# Reading a Nanobody Interface on an NlpC/P60 Domain

The most distinctive feature of this site is a tyrosine on a β-strand, offering a broad aromatic face with a polar hydroxyl at its edge. The target is the NlpC/P60 domain-containing protein from Geobacillus stearothermophilus. The binder is a nanobody, a single antibody domain that makes contact mainly through three loops, CDR1, CDR2 and CDR3. Every structure and every outcome described here is computed, and no experiment has checked any of them.

Target sequence: MAGGTADVREAKQQVSAADSAATESSASLADRIIDIAEKYLGARYLYGASPSRTDVFDCSSFTMRVFGEAGISLPRTSIAQAQAGRTVSFGQLQKGDLVFFDTDSNGTINHVGIYAGNGQMINATVSLGVTYSSLTSSYWKTRFVKAVRVLN

Starting binder sequence: QVQLQESGGGLVQAGGSLRLSCAASGGTGSILVMAWFRQAPGKAREFAAGILIVRGTTDYEDSVKGRFTISRDNAKNTMYLQMNSLKPEDTAVYYCAAAVYVRSLTVRPESDYGYWGKGTQVTVSS

Computed backbone of the complex, before any changes:
């Protein structure tokens, strides 16, 4: 689990912020990720939204933007993001984990959110835009596929 | 579906206190925000107090700040409004409201709430 070279590379890739990134705990970084995600609450959904936009998102462009502001590059799609970290069980979720869903019941991941602790996530939804949602609701619980951790 | 039931309203003298309760049932684990709104005679319904469960934070309309305290008992799925130093202006029907999604860290807009109780009357006499 201690991917020291990956952590060092990530810190080196952000030279101007490297000192603070090099000393920041995973818990502190997770808090910062949630704080960043909360800035976008209420932003509207646009399928295929450009990753450069901050006024609209799709599910994976939202996670990409939030993690990118914290110095962590994520791939563009939810399917690719589901391969970007180590798999974590539902019972071992920690703040900052990415959570993945199949909302069409077709066997394919099509949605991603950011776990915020206490059974809650922040995700960009079609109907409500960026919102807090409960993972323990019937809707999200039955559609959950996997989670990954990209923070150390 | 989430169902909300208010209780604890009644008639009280100015300067007195009341405690309102809002019991939630049906899918309560999905509730992320709860609030009290009130509607005085001849006026629009307005926000009084709210609790953002995701953050554990509270907000109050200015005219009740310092006199009203909102709290929640998660084990009983019940929200409370402790109302102290009551004034005739506090006379209103008080409604409990809940939301299962949060689109901002504010709790004031009435349109954010999808579930409502039937209301409980509070009457404050001089």
């Amino acid at each position: 689990m201690a991917g020291g070279t990956a952590d060092v590379r990530e810190a080196k890739q952000q030279v101007s912020a490297a000192d603070s990134a090099a000393t920041e705990s995973s818990a502190s970084l997770a808090d910062r990720i949630i704080d960043i995600a909360e800035k976008y609450l209420g932003a509207r959904y646009l399928y295929g939204a450009s990753p450069s936009r901050t006024d609209v998102f799709d599910c994976s462009s939202f996670t990409m933007r939030v993690f990118g502001e914290a110095g962590i590059s994520l791939p563009r799609t939810s399917i690719a993001q589901a391969q970007a970290g180590r798999t974590v069980s539902f019972g071992q979720l920690q703040k900052g984990d990415l959570v993945f869903f199949d909302t069409d019941s077709n066997g394919t991941i099509n949605h991603v959110g950011i776990y915020a602790g206490n059974g809650q996530m922040i995700n960009a939804t079609v109907s409500l835009g960026v919102t807090y949602s409960s993972l323990t609701s019937s809707y999200w619980k039955t559609r959950f596929v996997k989670a990954v951790r990209v923070l150390n | 579906q989430v169902q909300l039931q208010e209780s604890g309203g009644g008639l009280v003298q100015a300067g007195g206190s009341l405690r309102l309760s809002c019991a939630a049932s049906g899918g309560t684990g999905s509730i992320l925000v709860m609030a009290w709104f009130r509607q005085a005679p001849g006026k629009a319904r307005e926000f009084a107090a709210g609790i953002l469960i995701v953050r554990g934070t509270t907000d109050y309309e200015d005219s009740v700040k310092g006199r009203f305290t909102i709290s929640r008992d998660n084990a009983k799925n019940t929200m409370y409004l402790q109302m102290n130093s009551l004034k005739p202006e506090d006379t209103a029907v008080y409604y409990c409201a809940a939301a299962v999604y949060v689109r901002s860290l504010t709790v004031r807009p009435e349109s954010d709430y999808g579930y409502w109780g039937k209301g409980t009357q509070v009457t404050v006499s001089s």

Residues are numbered sequentially along each chain as shown, not by an antibody scheme.

The tyrosine is the target's Y132. In the starting model it meets binder residues from all three loops: L32 of CDR1, V54 of CDR2 and V102 of CDR3. To one side, the target's D35 and E38 form an acidic patch that pairs with the binder's R55. Each candidate below changes the template, meaning the best design so far. Try to predict each outcome before reading on.

## Where CDR3 and CDR2 meet the target

The first candidate makes the edit S104V in CDR3, swapping a small polar side chain for a branched greasy one. How does it compare with the template?

Result: S104V is strongly disfavored by the calculation, and the template stays as it is. In the template, S104 only grazes the target's L41. With V104 the model finds no reliable placement for the binder, so there are no new contacts to read. So slight a contact does not explain so large a loss.

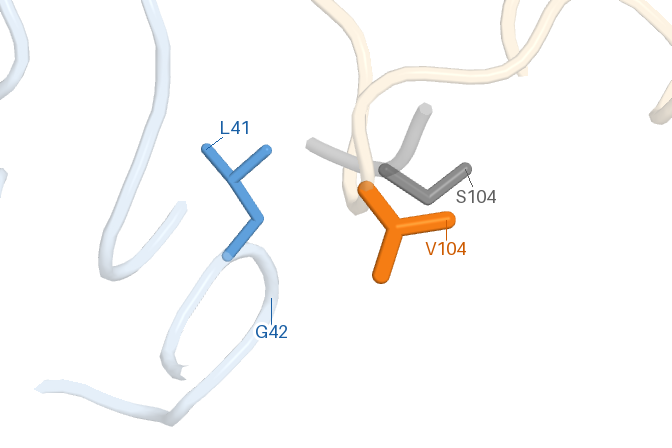
S104V, with the old side chain in gray, the new one in orange and the target's L41 and G42 in blue; the variant is laid onto the earlier design's pose. Here and below, any dashes link polar atoms that lie close in one sampled model; the text goes by what most predictions agree on, which may be fewer bonds.

The next candidate makes the edit V54A in CDR2, trimming a branched side chain to a single methyl group. Does the smaller residue help or hurt?

Result: V54A is predicted to bind more tightly, a plain gain, and it becomes the template. V54 touches the target's Q120 and Y132. A54 keeps both, adds A116, and its backbone now hydrogen-bonds to N118 and Q120. The backbones of G29 and I31 in CDR1 gain bonds too. There is a cost in CDR3, where V102 loses its backbone pairing with Y132 and the R103 side chain loses its bonds to the backbones of G42 and L128. A likely reason for the gain is that the smaller side chain lets the loop sit closer to the strand.

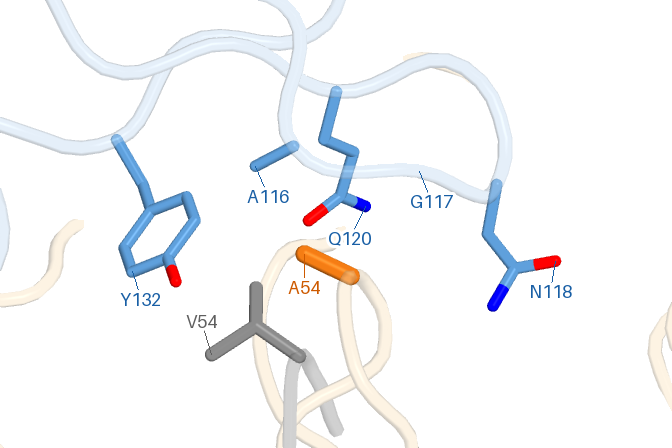
V54A, shown with the target's A116, G117, N118, Q120 and Y132.

Now two neighboring CDR3 edits come together, S104Y/L105M. What does the pair do?

Result: The pair is far inferior by the score, so the template is kept. S104 still only brushes L41, while L105 rests against E38 and L41. The model gives no dependable pose for Y104 and M105. Methionine is greasy like leucine, and tyrosine is much bulkier than serine, but this candidate cannot show which edit does the harm.

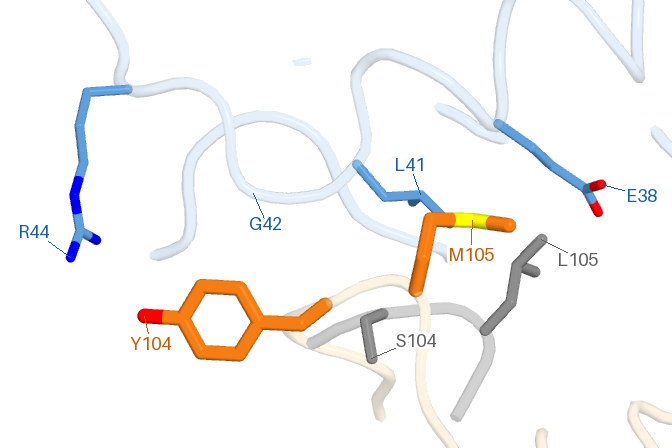
S104Y/L105M, shown with the target's E38, L41, G42 and R44.

## CDR1 beside the serine-rich strand end, and the acidic helix

This candidate carries two CDR1 edits, G29A/L32F. Can the loop take both?

Result: Together they are predicted to be severely damaging, and the template does not change. G29 uses its backbone to hydrogen-bond with S134 and T136, and L32 nestles against Q120, Y132, S133 and S134. Neither set of contacts can be traced in the variant, whose pose is unreliable. Both edits add bulk, a possible cause, but their effects cannot be separated here.

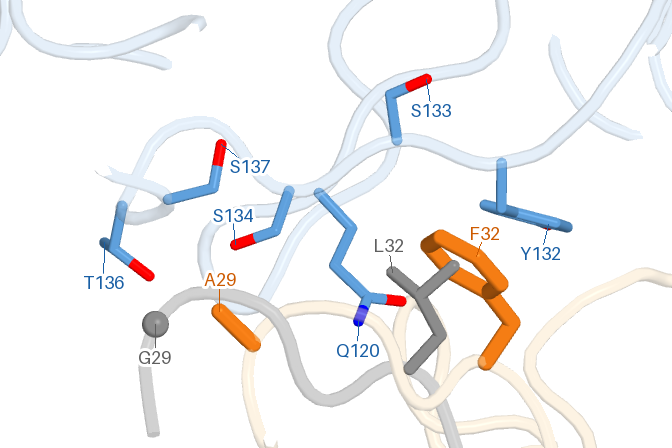
G29A/L32F, shown with the target's Q120, Y132, S133, S134, T136 and S137.

Next comes S30F, also in CDR1, which puts a large aromatic ring in place of a small polar side chain. Is the extra surface worth having?

Result: S30F is predicted to bind more weakly, a plain loss, and is not carried forward. S30 makes only light contact with S134 and S137. F30 does press against S137, but elsewhere the R55 side chain loses its hydrogen bond to the backbone of D31. A greasy ring probably gains little from a small polar serine.

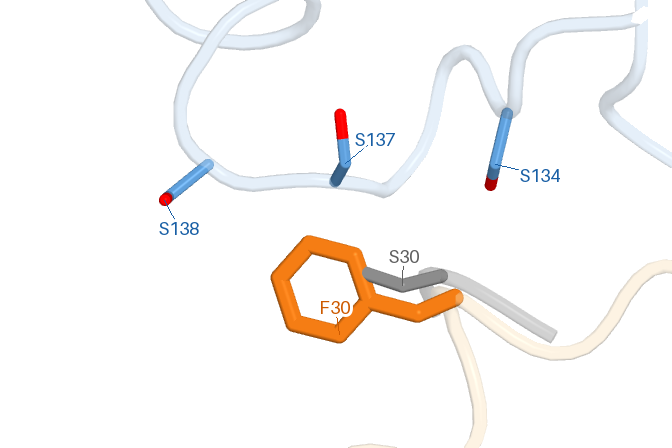
S30F, shown with the target's S134, S137 and S138.

The following candidate joins a CDR2 edit to a CDR3 edit, R55L/L105K. One removes a positive charge and the other adds one. Do they balance?

Result: They do not; the calculation gives a large predicted loss, and the template holds. R55 forms salt bridges with D31, D35 and E38, bonds to the backbone of D31, and lies along I34 and E38. L105 rests on E38 and L41. The variant has no trustworthy pose. Leucine cannot form salt bridges with the acidic patch, which may contribute, though the share due to L105K is unknown.

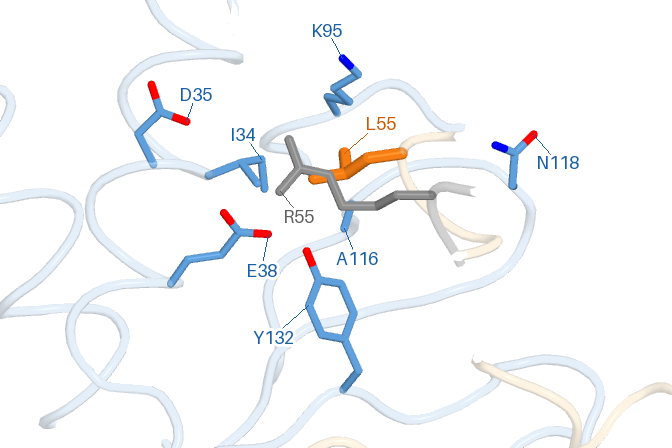
The R55L edit, shown with the target's I34, D35, E38, K95, A116, N118 and Y132.

L32F now appears alone in CDR1. Is this edit acceptable without a partner?

Result: L32F by itself is strongly disfavored, so L32 remains in the template. The leucine's contacts with Q120, Y132, S133 and S134 give way to a model with no settled arrangement. Phenylalanine is larger and flatter than leucine, and perhaps does not fit the space leucine fills.

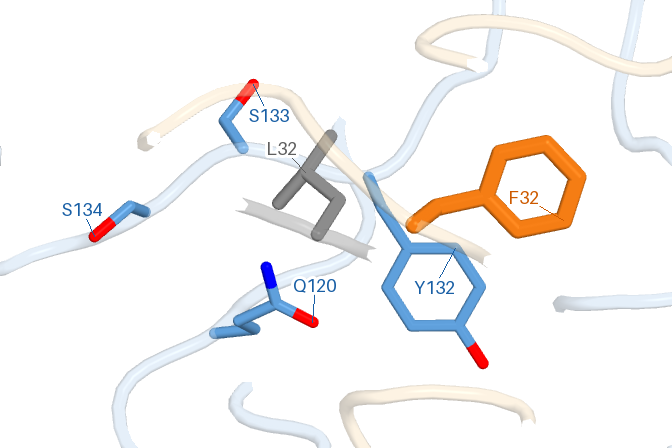
L32F, shown with the target's Q120, Y132, S133 and S134.

Another pair spans CDR1 and CDR3: G29S/R103Q. Does a small polar residue at each position suit the site?

Result: The pair is inferior by the score, a plain loss, and the template stands. S29 keeps its backbone bond to S134 but loses the one to T136, touching that residue instead. R103, which only skims L41 and G42 in this template, becomes a Q103 that pairs with the backbone of G42 and bonds through its side chain to the backbone of L128. The contacts gained at 103 therefore do not explain the loss, and the two edits remain tangled.

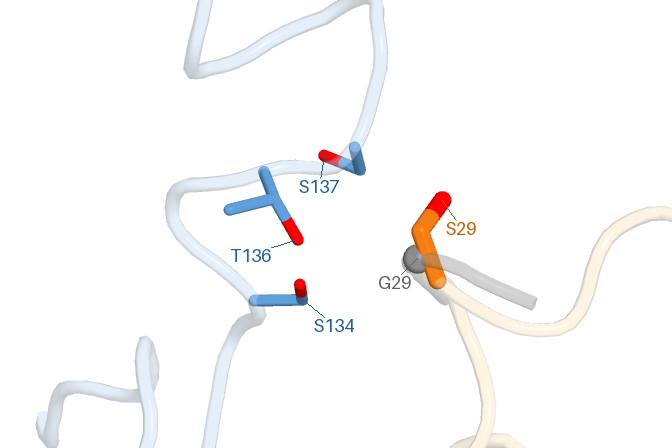
The G29S edit, shown with the target's S134, T136 and S137.

G29K places a long, charged side chain at the same CDR1 position. Is there room for it?

Result: G29K is predicted to be highly damaging and is dropped. The glycine's backbone bonds to S134 and T136 have no readable counterpart, because the variant's pose is not credible. Glycine has no side chain, so a long one may crowd a stretch of backbone that sits close to the target.

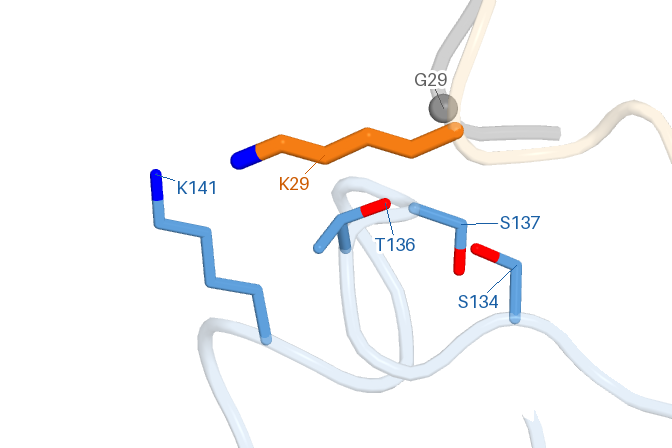
G29K, shown with the target's S134, T136, S137 and K141, the variant laid onto the earlier design's pose.

## CDR3 over L128 and the strand edge

Two adjacent CDR3 edits arrive together, Y101I/V102A. One replaces an aromatic ring with a greasy branched chain, and the other trims a side chain. What follows?

Result: The pair is far superior by the score, and both edits enter the template. Y101 barely meets L128, whereas I101 rests firmly on it. A102 still touches Y132, pairs with its backbone, and adds a backbone bond to T131. The R103 side chain again bonds to the backbones of G42 and L128, and G29 pairs with the backbone of S137. Only A54's contact with A116 is lost. Smaller side chains may let CDR3 lie closer to the strand, but the credit belongs to the pair.

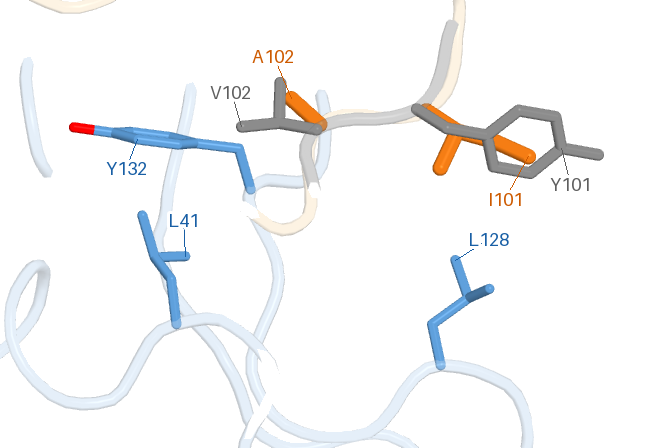
Y101I/V102A, shown with the target's L41, L128 and Y132.

The next candidate is I101T/R103H, again in CDR3. Do these smaller, more polar side chains serve as well?

Result: No; the predicted loss is large, and the template is unchanged. T101 just skims L128. H103 keeps the backbone pairing with G42 and touches T131, but lacks the arginine's side-chain bonds to the backbones of G42 and L128. G29 also loses its pairing with S137, and R55 its packing on E38. Weaker greasy contact and fewer hydrogen bonds both fit the result, without showing which edit matters more.

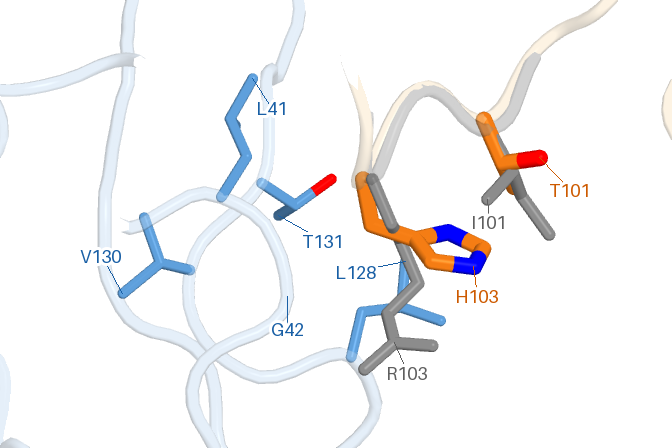
I101T/R103H, shown with the target's L41, G42, L128, V130 and T131.

Position 101 is then tested alone with I101K, which gives it a long, positively charged side chain. Is length enough?

Result: I101K is predicted to bind more weakly, a plain loss, and I101 stays. K101 still lies against L128, while R55 loses its bond to the backbone of D31. A charged group is probably a poorer partner for a greasy leucine than isoleucine is.

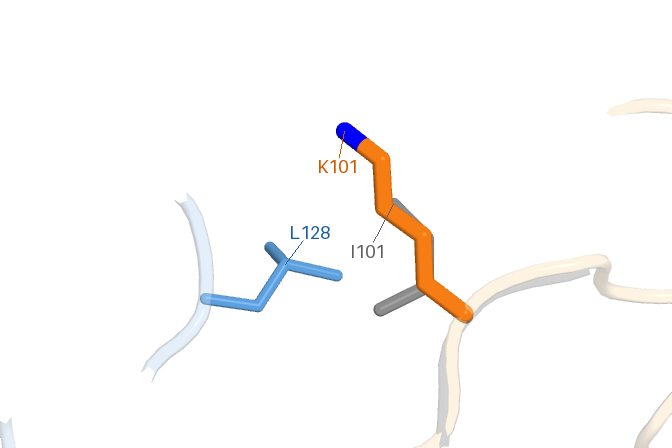
I101K, shown with the target's L128.

## CDR2 between the strand and the acidic helix

This candidate pairs a CDR1 edit with a CDR2 edit, G29R/A54I. How does the binder respond?

Result: The pair is heavily disfavored and not kept. The binder adopts a different pose, in which R29 has no steady contact with the target and I54 only glances off L41. Lost are G29's backbone bonds to S134, T136 and S137, and A54's contacts with N118, Q120 and Y132. Added bulk at both positions is a plausible cause, though not one that can be divided between them.

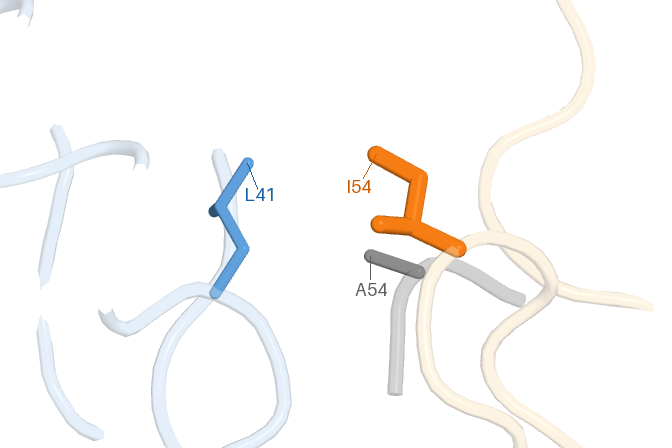
The A54I edit, shown with the target's L41, the old binder laid onto the new pose.

A54I is also tried without its partner. Does CDR2 accept it alone?

Result: A54I alone is far inferior by the score, and A54 is retained. Alanine's backbone bonds to N118 and Q120, and its contact with Q120 and Y132, are replaced by a model with no dependable pose. Isoleucine is much larger than alanine and may hold the loop away from the strand.

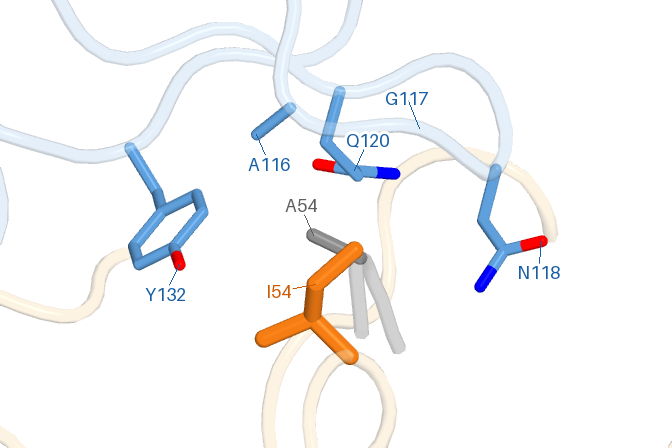
A54I, shown with the target's A116, G117, N118, Q120 and Y132.

Next door in CDR2, R55T swaps a long charged side chain for a short neutral one. Can the site do without the arginine?

Result: R55T is predicted to be severely damaging, so R55 remains. The arginine's salt bridges with D31, D35 and E38 are beyond threonine's chemistry, and the model offers no firm pose in their place. Loss of the positive charge beside three acids is the likely reason.

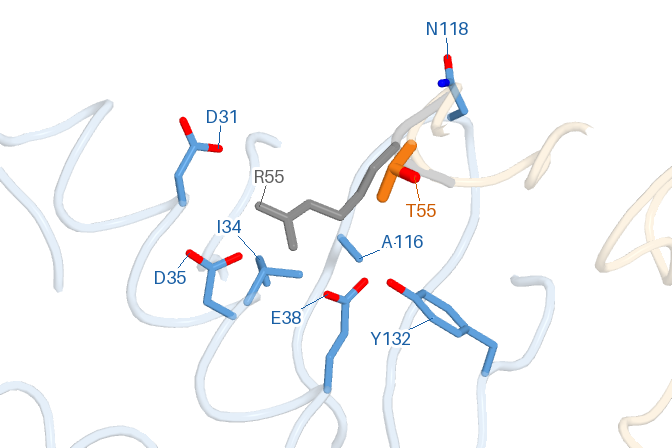
R55T, shown with the target's D31, I34, D35, E38, A116, N118 and Y132, the variant laid onto the earlier design's pose.

A54S makes a very small change in CDR2, adding one hydroxyl. Does it matter?

Result: It matters a great deal, with a large predicted loss, and the edit is rejected. S54 keeps alanine's contacts, touches A116 and even adds a hydrogen bond to Y132. Yet the pose shifts, and R55 loses its bond to the backbone of D31. Size is an unlikely culprit, and the local contacts do not account for the result.

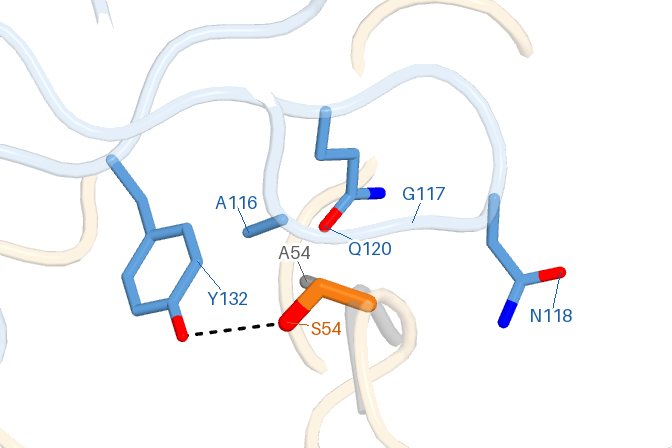
A54S, shown with the target's A116, G117, N118, Q120 and Y132.

## The assembled interface

The overall best design is the template carrying V54A/Y101I/V102A. It scores far better than the starting design, and its modelled interface is a confident one.

Final binder sequence: QVQLQESGGGLVQAGGSLRLSCAASGGTGSILVMAWFRQAPGKAREFAAGILIARGTTDYEDSVKGRFTISRDNAKNTMYLQMNSLKPEDTAVYYCAAAVIARSLTVRPESDYGYWGKGTQVTVSS

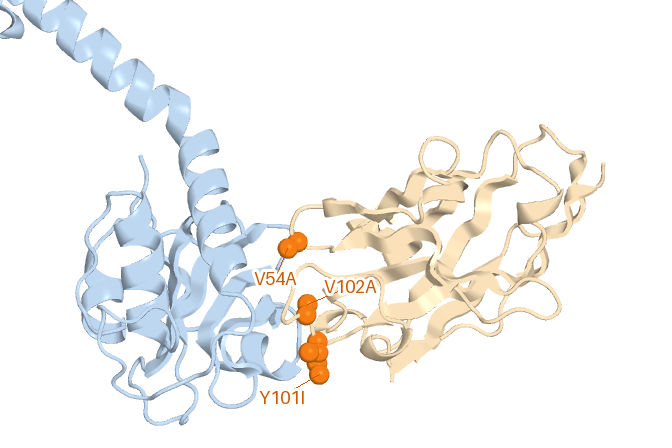
The whole final complex, with the target in pale blue, the binder in pale orange, and the side chains that differ from the start as orange spheres.

## What this target wants from a binder

Around Y132, the predictions favor small or well-fitted greasy side chains that let the binder's backbone reach the strand. At 54, alanine outscores valine, isoleucine and serine, so both bulk and an added hydroxyl are best avoided there. At 32, leucine is favored over phenylalanine.

Beside the acidic residues D31, D35 and E38, the predictions favor arginine at 55. Threonine is strongly disfavored, and leucine fares badly too, though only in company with L105K.

Over L128, position 101 favors isoleucine. Lysine scores worse alone, threonine worse alongside R103H, and the gain over tyrosine came jointly with V102A. Arginine at 103 makes useful modelled bonds to the backbones of G42 and L128, but its replacements were never tested alone.

Near S134, T136 and S137, glycine at 29 is the safest choice. Lysine is harmful by itself, while alanine, serine and arginine were judged only in pairs. A large ring at 30 is also disfavored. Finally, light contact does not mean freedom to change: S104 hardly touches the target, yet both candidates that alter it score far worse, for reasons the contacts do not reveal.